The target was a ribosomal protein eL8/eL30/eS12/Gadd45 domain-containing protein from the TACK group.

Target sequence: MKILNKSQIEGFLSQVVKKGKIIYGTNEVLEELKGSKAVIVSQSIKPNVRQKLYRDCKKNSIPIIEYDGSSIELGRAIGKNFRISVLSIKSTGGYDLKEILPEVKS

Starting minibinder sequence: SEKERDLKLIRETIRFVEKTIKIAEKKGLKSEEKRKKKEKLINNLRDVKRVLRILERDVLKKRTEHAEEFRADLKSVVEAAKKTAKELFELIQ

Folding the sequences together gives this model.
Amino acid sequence: MKILNKSQIEGFLSQVVKKGKIIYGTNEVLEELKGSKAVIVSQSIKPNVRQKLYRDCKKNSIPIIEYDGSSIELGRAIGKNFRISVLSIKSTGGYDLKEILPEVKS
Amino acid sequence: SEKERDLKLIRETIRFVEKTIKIAEKKGLKSEEKRKKKEKLINNLRDVKRVLRILERDVLKKRTEHAEEFRADLKSVVEAAKKTAKELFELIQ
């Protein structure tokens, strides 16, 4: 897995929030997993939820990005003042995902 | 029951957020900087309300199989409502 630093992920998310589409929340992401361009997971997520996300993302060929920060920090990165443990990018608004995807361990 | 307590908290918080937004929208501010900050805080409250409605739906549909995440999310968004409202009231005093 390519290790992206926290600031690189945050910078990308700040751009996607403006022109793209992000959904967040464990149930929301899992319900709408098909069509996701990538899933970003915080360090705070519970292990059994993380395992389910990895399983379902692998099944649907969706890249997962590990965000090296807390759920509060991830929420802040997309302009929210509440915790976000997982989010999905549905549309990048024209930005190239390859710049922030790890080599994806795919 | 726990379902009833969760729904009560969610609905009370939504009502609090709605009332807070109404109060803030009525208060004019002279500074453009303060008006922009007010608008940002109101939008934060709208986001909080959106999340609370999602959590309400999860409770009603019994979609809480990730109970620890639900608890953390509910706690976080209720705290966000309180903090944002406090900041907004301080701004519009």
């Amino acid at each position: 897995m390519k290790i992206l630093n926290k600031s690189q992920i945050e910078g990308f998310l700040s751009q996607v929030v403006k022109k793209g589409k992000i959904i967040y929340g464990t149930n929301e992401v899992l319900e709408e997993l098909k069509g996701s361009k990538a899933v970003i997971v915080s360090q705070s997520i519970k292990p059994n939820v993380r395992q389910k996300l990895y399983r379902d993302c692998k099944k649907n060929s969706i890249p997962i990005i590990e965000y090296d920060g807390s759920s509060i920090e991830l929420g802040r990165a997309i302009g929210k003042n509440f915790r976000i443990s997982v989010l999905s990018i549905k549309s990048t608004g024209g930005y190239d995902l390859k710049e922030i995807l790890p080599e994806v361990k795919s | 029951s726990e379902k009833e307590r969760d729904l009560k908290l969610i609905r009370e918080t939504i009502r609090f957020v709605e009332k807070t937004i109404k109060i803030a929208e009525k208060k004019g501010l002279k500074s453009e900087e303060k008006r922009k900050k007010k608008e940002k805080l109101i939008n934060n409250l709208r986001d909080v309300k959106r999340v609370l409605r999602i959590l309400e739906r999860d409770v009603l549909k019994k979609r809480t199989e990730h109970a620890e995440e639900f608890r953390a999310d509910l706690k976080s968004v209720v705290e966000a409502a309180k903090k944002t409202a406090k900041e907004l009231f301080e701004l519009i005093q």

All structures and binding effects described here were computed, not measured.

## Design 1: I54M and K61R

Both positions lay in the binder's second helix, where I54 rested against target E28 and K61 had no consistent partner. The pair amounted to a large upgrade in predicted binding and became the baseline. M54 stayed against E28, R61 formed a salt bridge with target E31, and binder E69 gained contact with target V49. Arginine may have reached the acidic patch more readily than lysine, though neither mutation was tested alone.

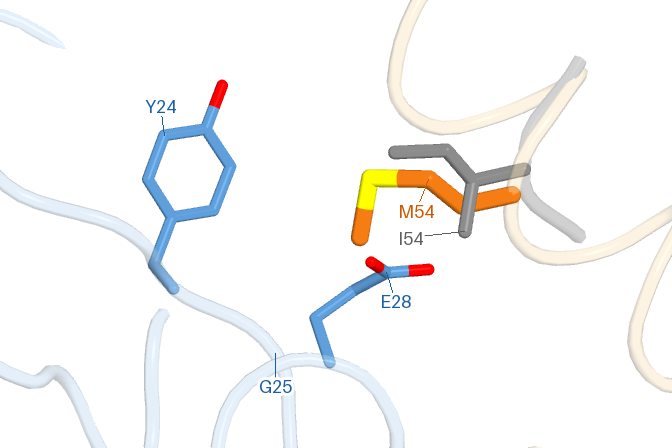
I54M near target Y24, G25 and E28, with the old side chain gray, the new one orange and target residues blue. Here and below, any dashes link polar atoms that lie close in one sampled model; the text follows the consensus of the predictions, so the two can differ.

## Design 2: R57Y and A80S

Binder R57, in helix 2, formed a salt bridge with target E28, and A80, in helix 3, touched target N81. Predicted binding went down sharply. S80 hydrogen-bonded to N81 and touched target F82, but Y57 found no lasting partner, and binder E69 lost its hold on the target's K46 backbone and V49. Losing the charge pair may have outweighed the new hydrogen bond.

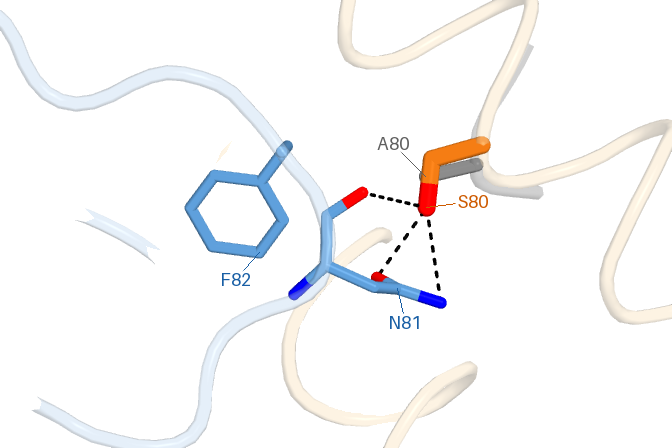
A80S beside target N81 and F82.

## Design 3: M54F

Next came M54F, at the binder methionine lying against target E28. It hurt predicted binding badly. F54 still touched E28 and binder E68 gained a salt bridge with target K46, but binder E69 lost its contacts with target V49, R83 and S85. The rigid ring may have shifted the binder where flexible methionine could adapt.

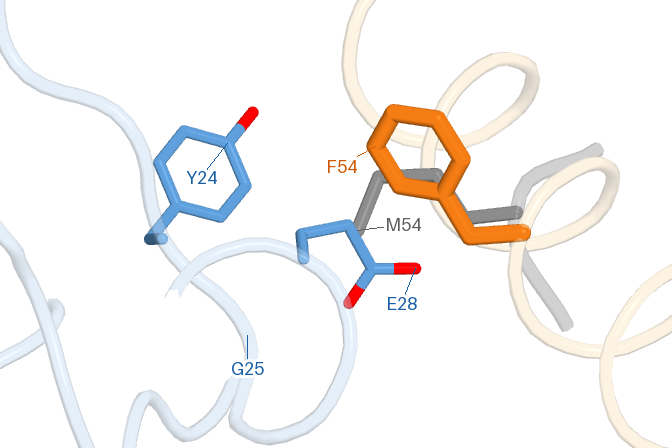
M54F near target Y24, G25 and E28.

## Design 4: R63K and V77I

Binder R63, in the loop between helices 2 and 3, lay against target N27 and E31 and formed a salt bridge with E31. Binder V77, in helix 3, only grazed target F82. The variant performed worse than the baseline in the prediction. I77 met F82 more fully and K63 kept the salt bridge, but the packing at 63 disappeared, as did binder E69's contact with target V49. Arginine's broad tip probably offered more than charge.

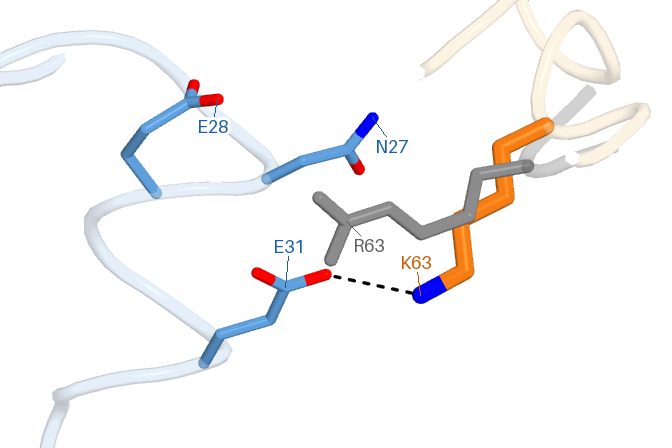
R63K near target N27, E28 and E31.

## Design 5: D58F and A80S

Binder D58, in helix 2, hydrogen-bonded to target N27, while binder A80 touched target N81. With both mutations made, predicted binding fell steeply. The binder could not be placed reliably, so no new contacts could be read. Phenylalanine could not supply the hydrogen bond, but A80S, shared with design 2, was also a suspect.

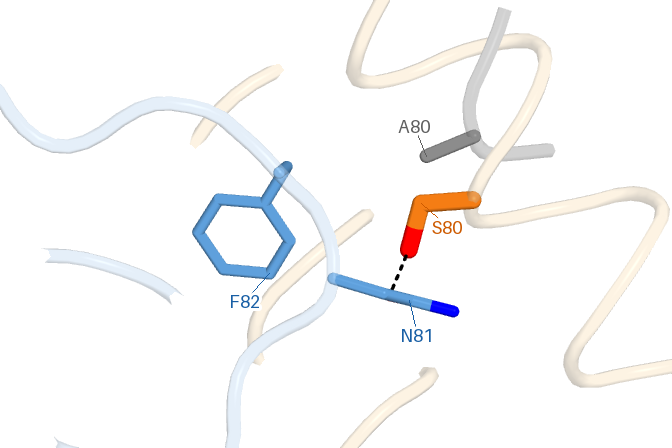
A80S with target N81 and F82.

## Design 6: E69R and T84V

In helix 3, binder E69 formed a salt bridge with target R83, hydrogen-bonded to S85 and the K46 backbone, and touched K46 and V49. Binder T84 hydrogen-bonded to target N81. Taken together, the mutations appeared to strongly disfavor predicted binding, and the docking was uncertain. Charge reversal beside R83 was a likely cause, although valine also removed the hydroxyl at 84.

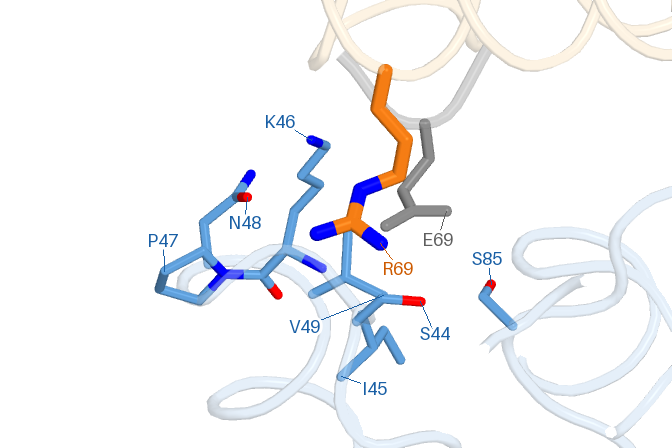
E69R, laid onto the earlier design's pose, near target S44, I45, K46, N48, V49 and S85.

## Design 7: R57M and D73N

Binder R57 formed a salt bridge with target E28, and binder D73, in helix 3, formed one with target R83. The pair was a major downgrade to predicted binding. No trustworthy arrangement of the complex emerged. Neutralizing both charges plausibly weakened the grip of both helices.

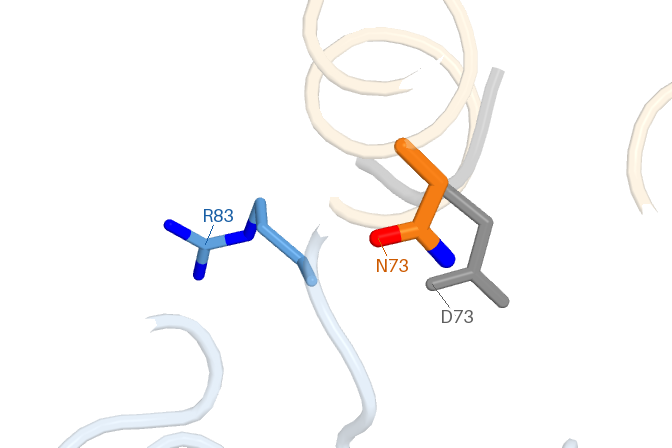
D73N beside target R83.

## Design 8: E68R

Binder E68, in helix 3, leaned against target K46. Predicted binding dropped far below the baseline. R68 made no consistent contact. Binder R50 gained a hydrogen bond and packing with target Y24, but binder H66 and E69 both left target V49, and E69 lost its bond to the K46 backbone. Repulsion from K46 may have unsettled this version of the binder.

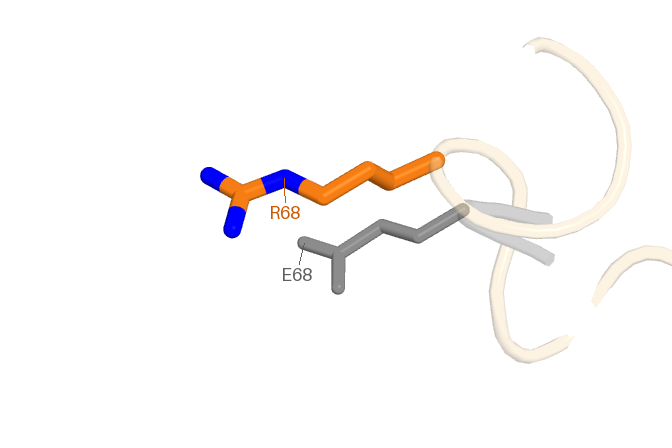
E68R, with the old binder laid onto the new pose and no target residue close enough to draw.

## Design 9: D58N

Binder D58 hydrogen-bonded to target N27, and in the starting model it had also sat near the like charge of target E28. The mutation helped predicted binding and was carried into the baseline. N58 lay against N27 and hydrogen-bonded to E28. The amide probably relieved repulsion and supplied a hydrogen-bond donor at almost the same size.

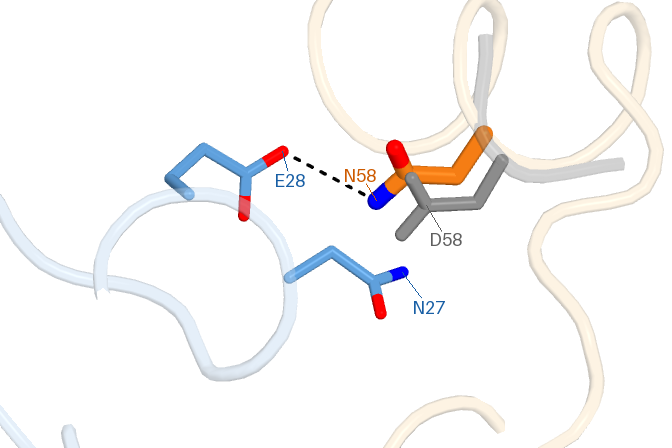
D58N beside target N27 and E28.

## Design 10: V51F and A80H

Binder V51, in helix 2, sat against target Y24 and F82, and binder A80 touched target N81. The variant was predicted to perform far worse than the baseline. F51 kept both aromatic partners and H80 hydrogen-bonded to the N81 backbone, but binder D47 lost contact with F82 and binder T84 lost its bond to N81. Either ring may have crowded its neighbors away from the target.

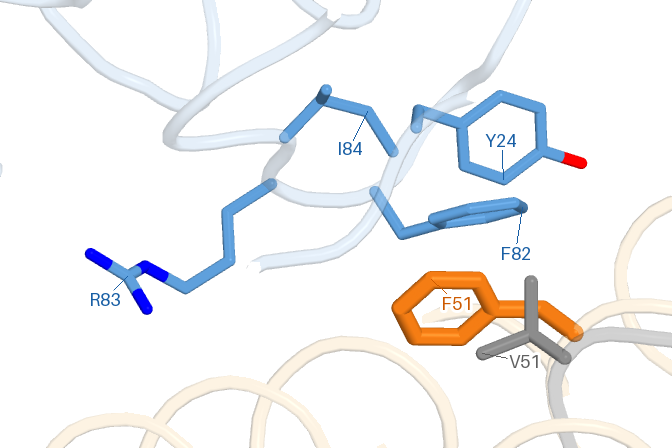
V51F among target Y24, F82, R83 and I84.

## Design 11: A72W

Binder A72, in helix 3, lay against target R83. With tryptophan there, predicted binding went down heavily. W72 still touched R83, and the contacts did not explain the loss. The space may simply have been too tight for so large a side chain.

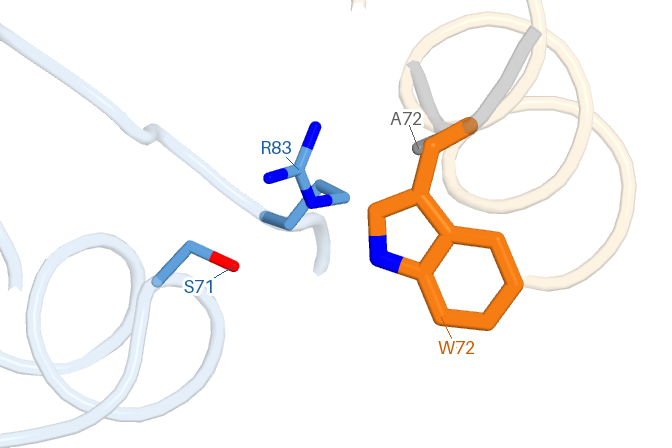
A72W near target S71 and R83.

## Design 12: V51I and R63Y

Binder V51 touched target Y24 and F82. Binder R63 lay against target N27, bonded to it through the backbone and formed a salt bridge with target E31. As a pair, the mutations appeared to weigh heavily against predicted binding, and the binder's position was unresolved. Losing the charge at 63 seemed the more drastic change, but isoleucine was not tested separately.

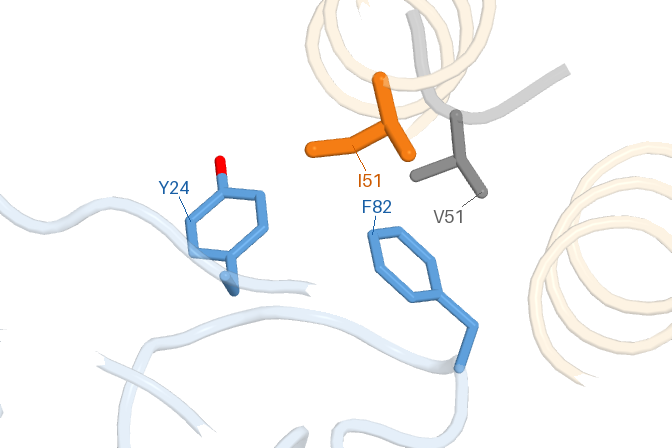
V51I beside target Y24 and F82.

## Design 13: N58L and R63P

Binder N58 touched target N27 and hydrogen-bonded to E28, while binder R63 engaged N27 and E31. This was a severe downgrade to predicted binding, with no dependable model of the interface. Neither new side chain could serve these polar partners, and proline may also have distorted the loop.

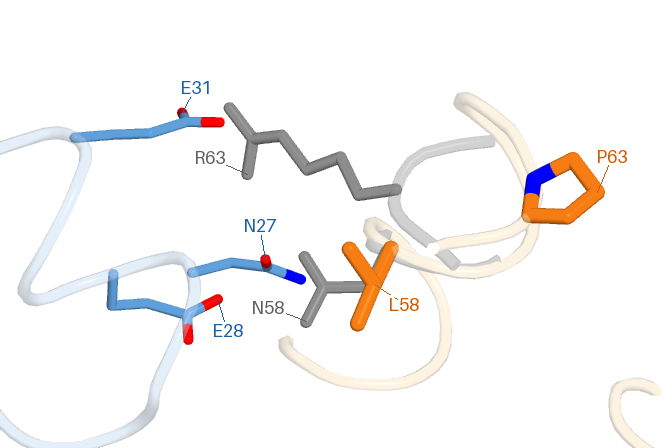
N58L and R63P, laid onto the earlier design's pose, near target N27, E28 and E31.

## Design 14: V51M and H66F

Binder V51 rested on target Y24 and F82, and binder H66, in the loop, touched target T26 and V49. Predicted binding went up, and both mutations joined the baseline. M51 kept the same partners, and binder M54 now reached Y24. F66 retained T26 and V49 and added target L30, N48 and K52. Phenylalanine probably filled this partly hydrophobic pocket better than histidine, though M51 may have shared in the gain.

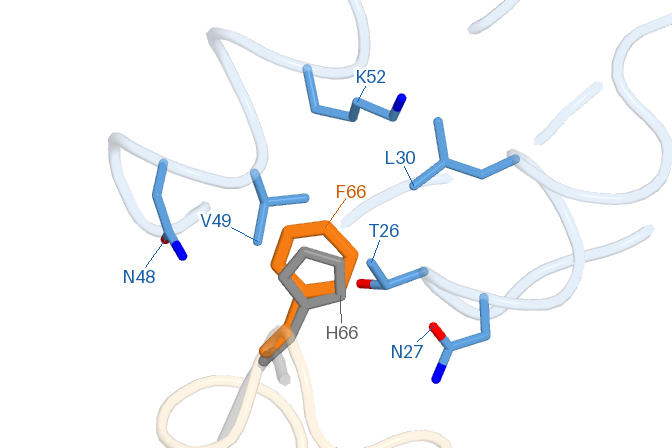
H66F among target T26, N27, L30, N48, V49 and K52.

## Design 15: E68R

Binder E68 still leaned against target K46 when E68R was applied to the updated baseline. It left predicted binding about the same and was not kept. This time R68 stayed against K46. Charge repulsion alone therefore could not explain design 8, and the intervening mutations may have made the interface more tolerant.

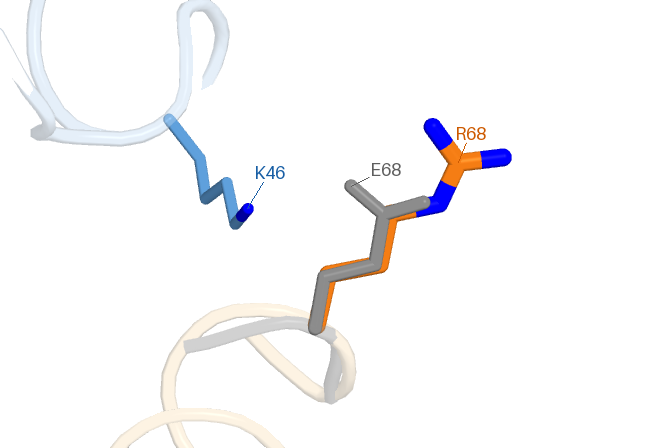
E68R beside target K46.

## Design 16: N58L and D73Q

Binder N58 hydrogen-bonded to target E28, and binder D73 formed a salt bridge with target R83. The variant did worse than the baseline in predicted binding. L58 only touched target N27, and Q73 bonded to the R83 backbone instead. Binder E69 gained a hydrogen bond to target T26, but binder F66 left T26, and binder R63 lost its N27 contact and a salt bridge with E28. The replacement contacts apparently did not make up for the lost polar pairings.

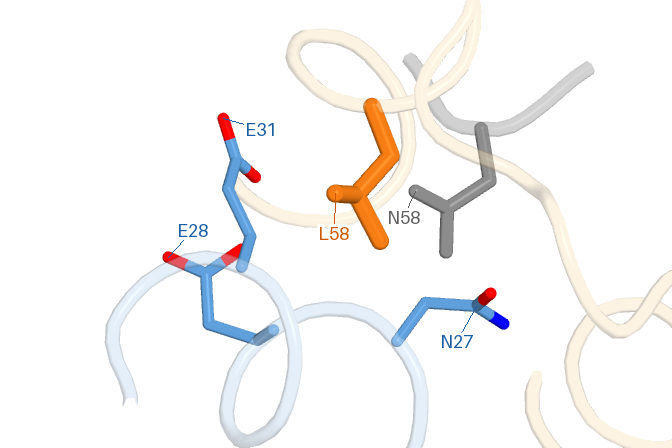
N58L near target N27, E28 and E31.

## Design 17: D73K

Binder D73 was paired with the positive charge of target R83. With lysine in its place, predicted binding went down markedly. K73 merely brushed target G25 and T26. Binder E69 bonded to T26 but let go of target K46, and binder N44 lost contact with target N81. Together with the asparagine and glutamine variants, this suggested that R83 needed an acidic partner here.

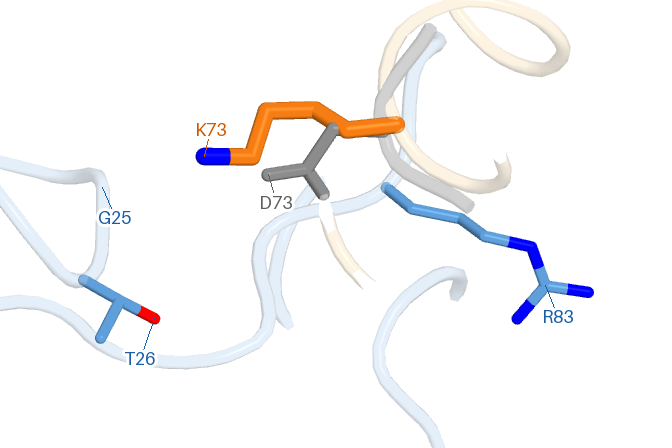
D73K near target G25, T26 and R83.

## The final design

Design 14 was the best overall, carrying I54M, K61R, D58N, V51M and H66F. It was predicted to bind far better than the starting binder, and its interface was modelled with confidence.

Final sequence: SEKERDLKLIRETIRFVEKTIKIAEKKGLKSEEKRKKKEKLINNLRDVKRMLRMLERNVLRKRTEFAEEFRADLKSVVEAAKKTAKELFELIQ

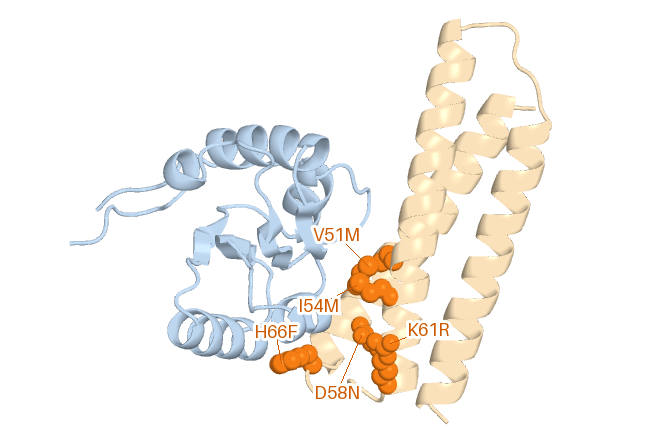
The final complex, with the target pale blue, the binder pale orange and side chains that differ from the start as orange spheres.

## What the target wants

The predictions favored acidic side chains at binder 69 and 73, facing target R83, with E69 also bonding to target S85 and the K46 backbone. At the target's N27, E28 and E31 patch, they favored a neutral amide at binder 58 and arginine at 63. Arginine at binder 57 and 61 was a less certain preference, since neither was changed alone and neither kept its salt bridge in the final model.

The favored hydrophobic contacts were methionines at binder 51 and 54 against target Y24, with M51 also on F82, and phenylalanine at binder 66 against target L30 and V49. Along the target's K80 to R83 loop, the best design kept binder D47 paired with K80, V48 and V77 against F82, hydrogen bonds from S76 and T84, and small alanines at 72 and 80.

The predictions argued most directly against a phenylalanine at binder 54, a tryptophan at 72 and a positive charge at 73. Paired mutations also cautioned against rings at 51 and 80, hydrophobic residues at 58, charge reversal at 69 and replacing R63. Arginine at 68 offered no predicted gain in either setting.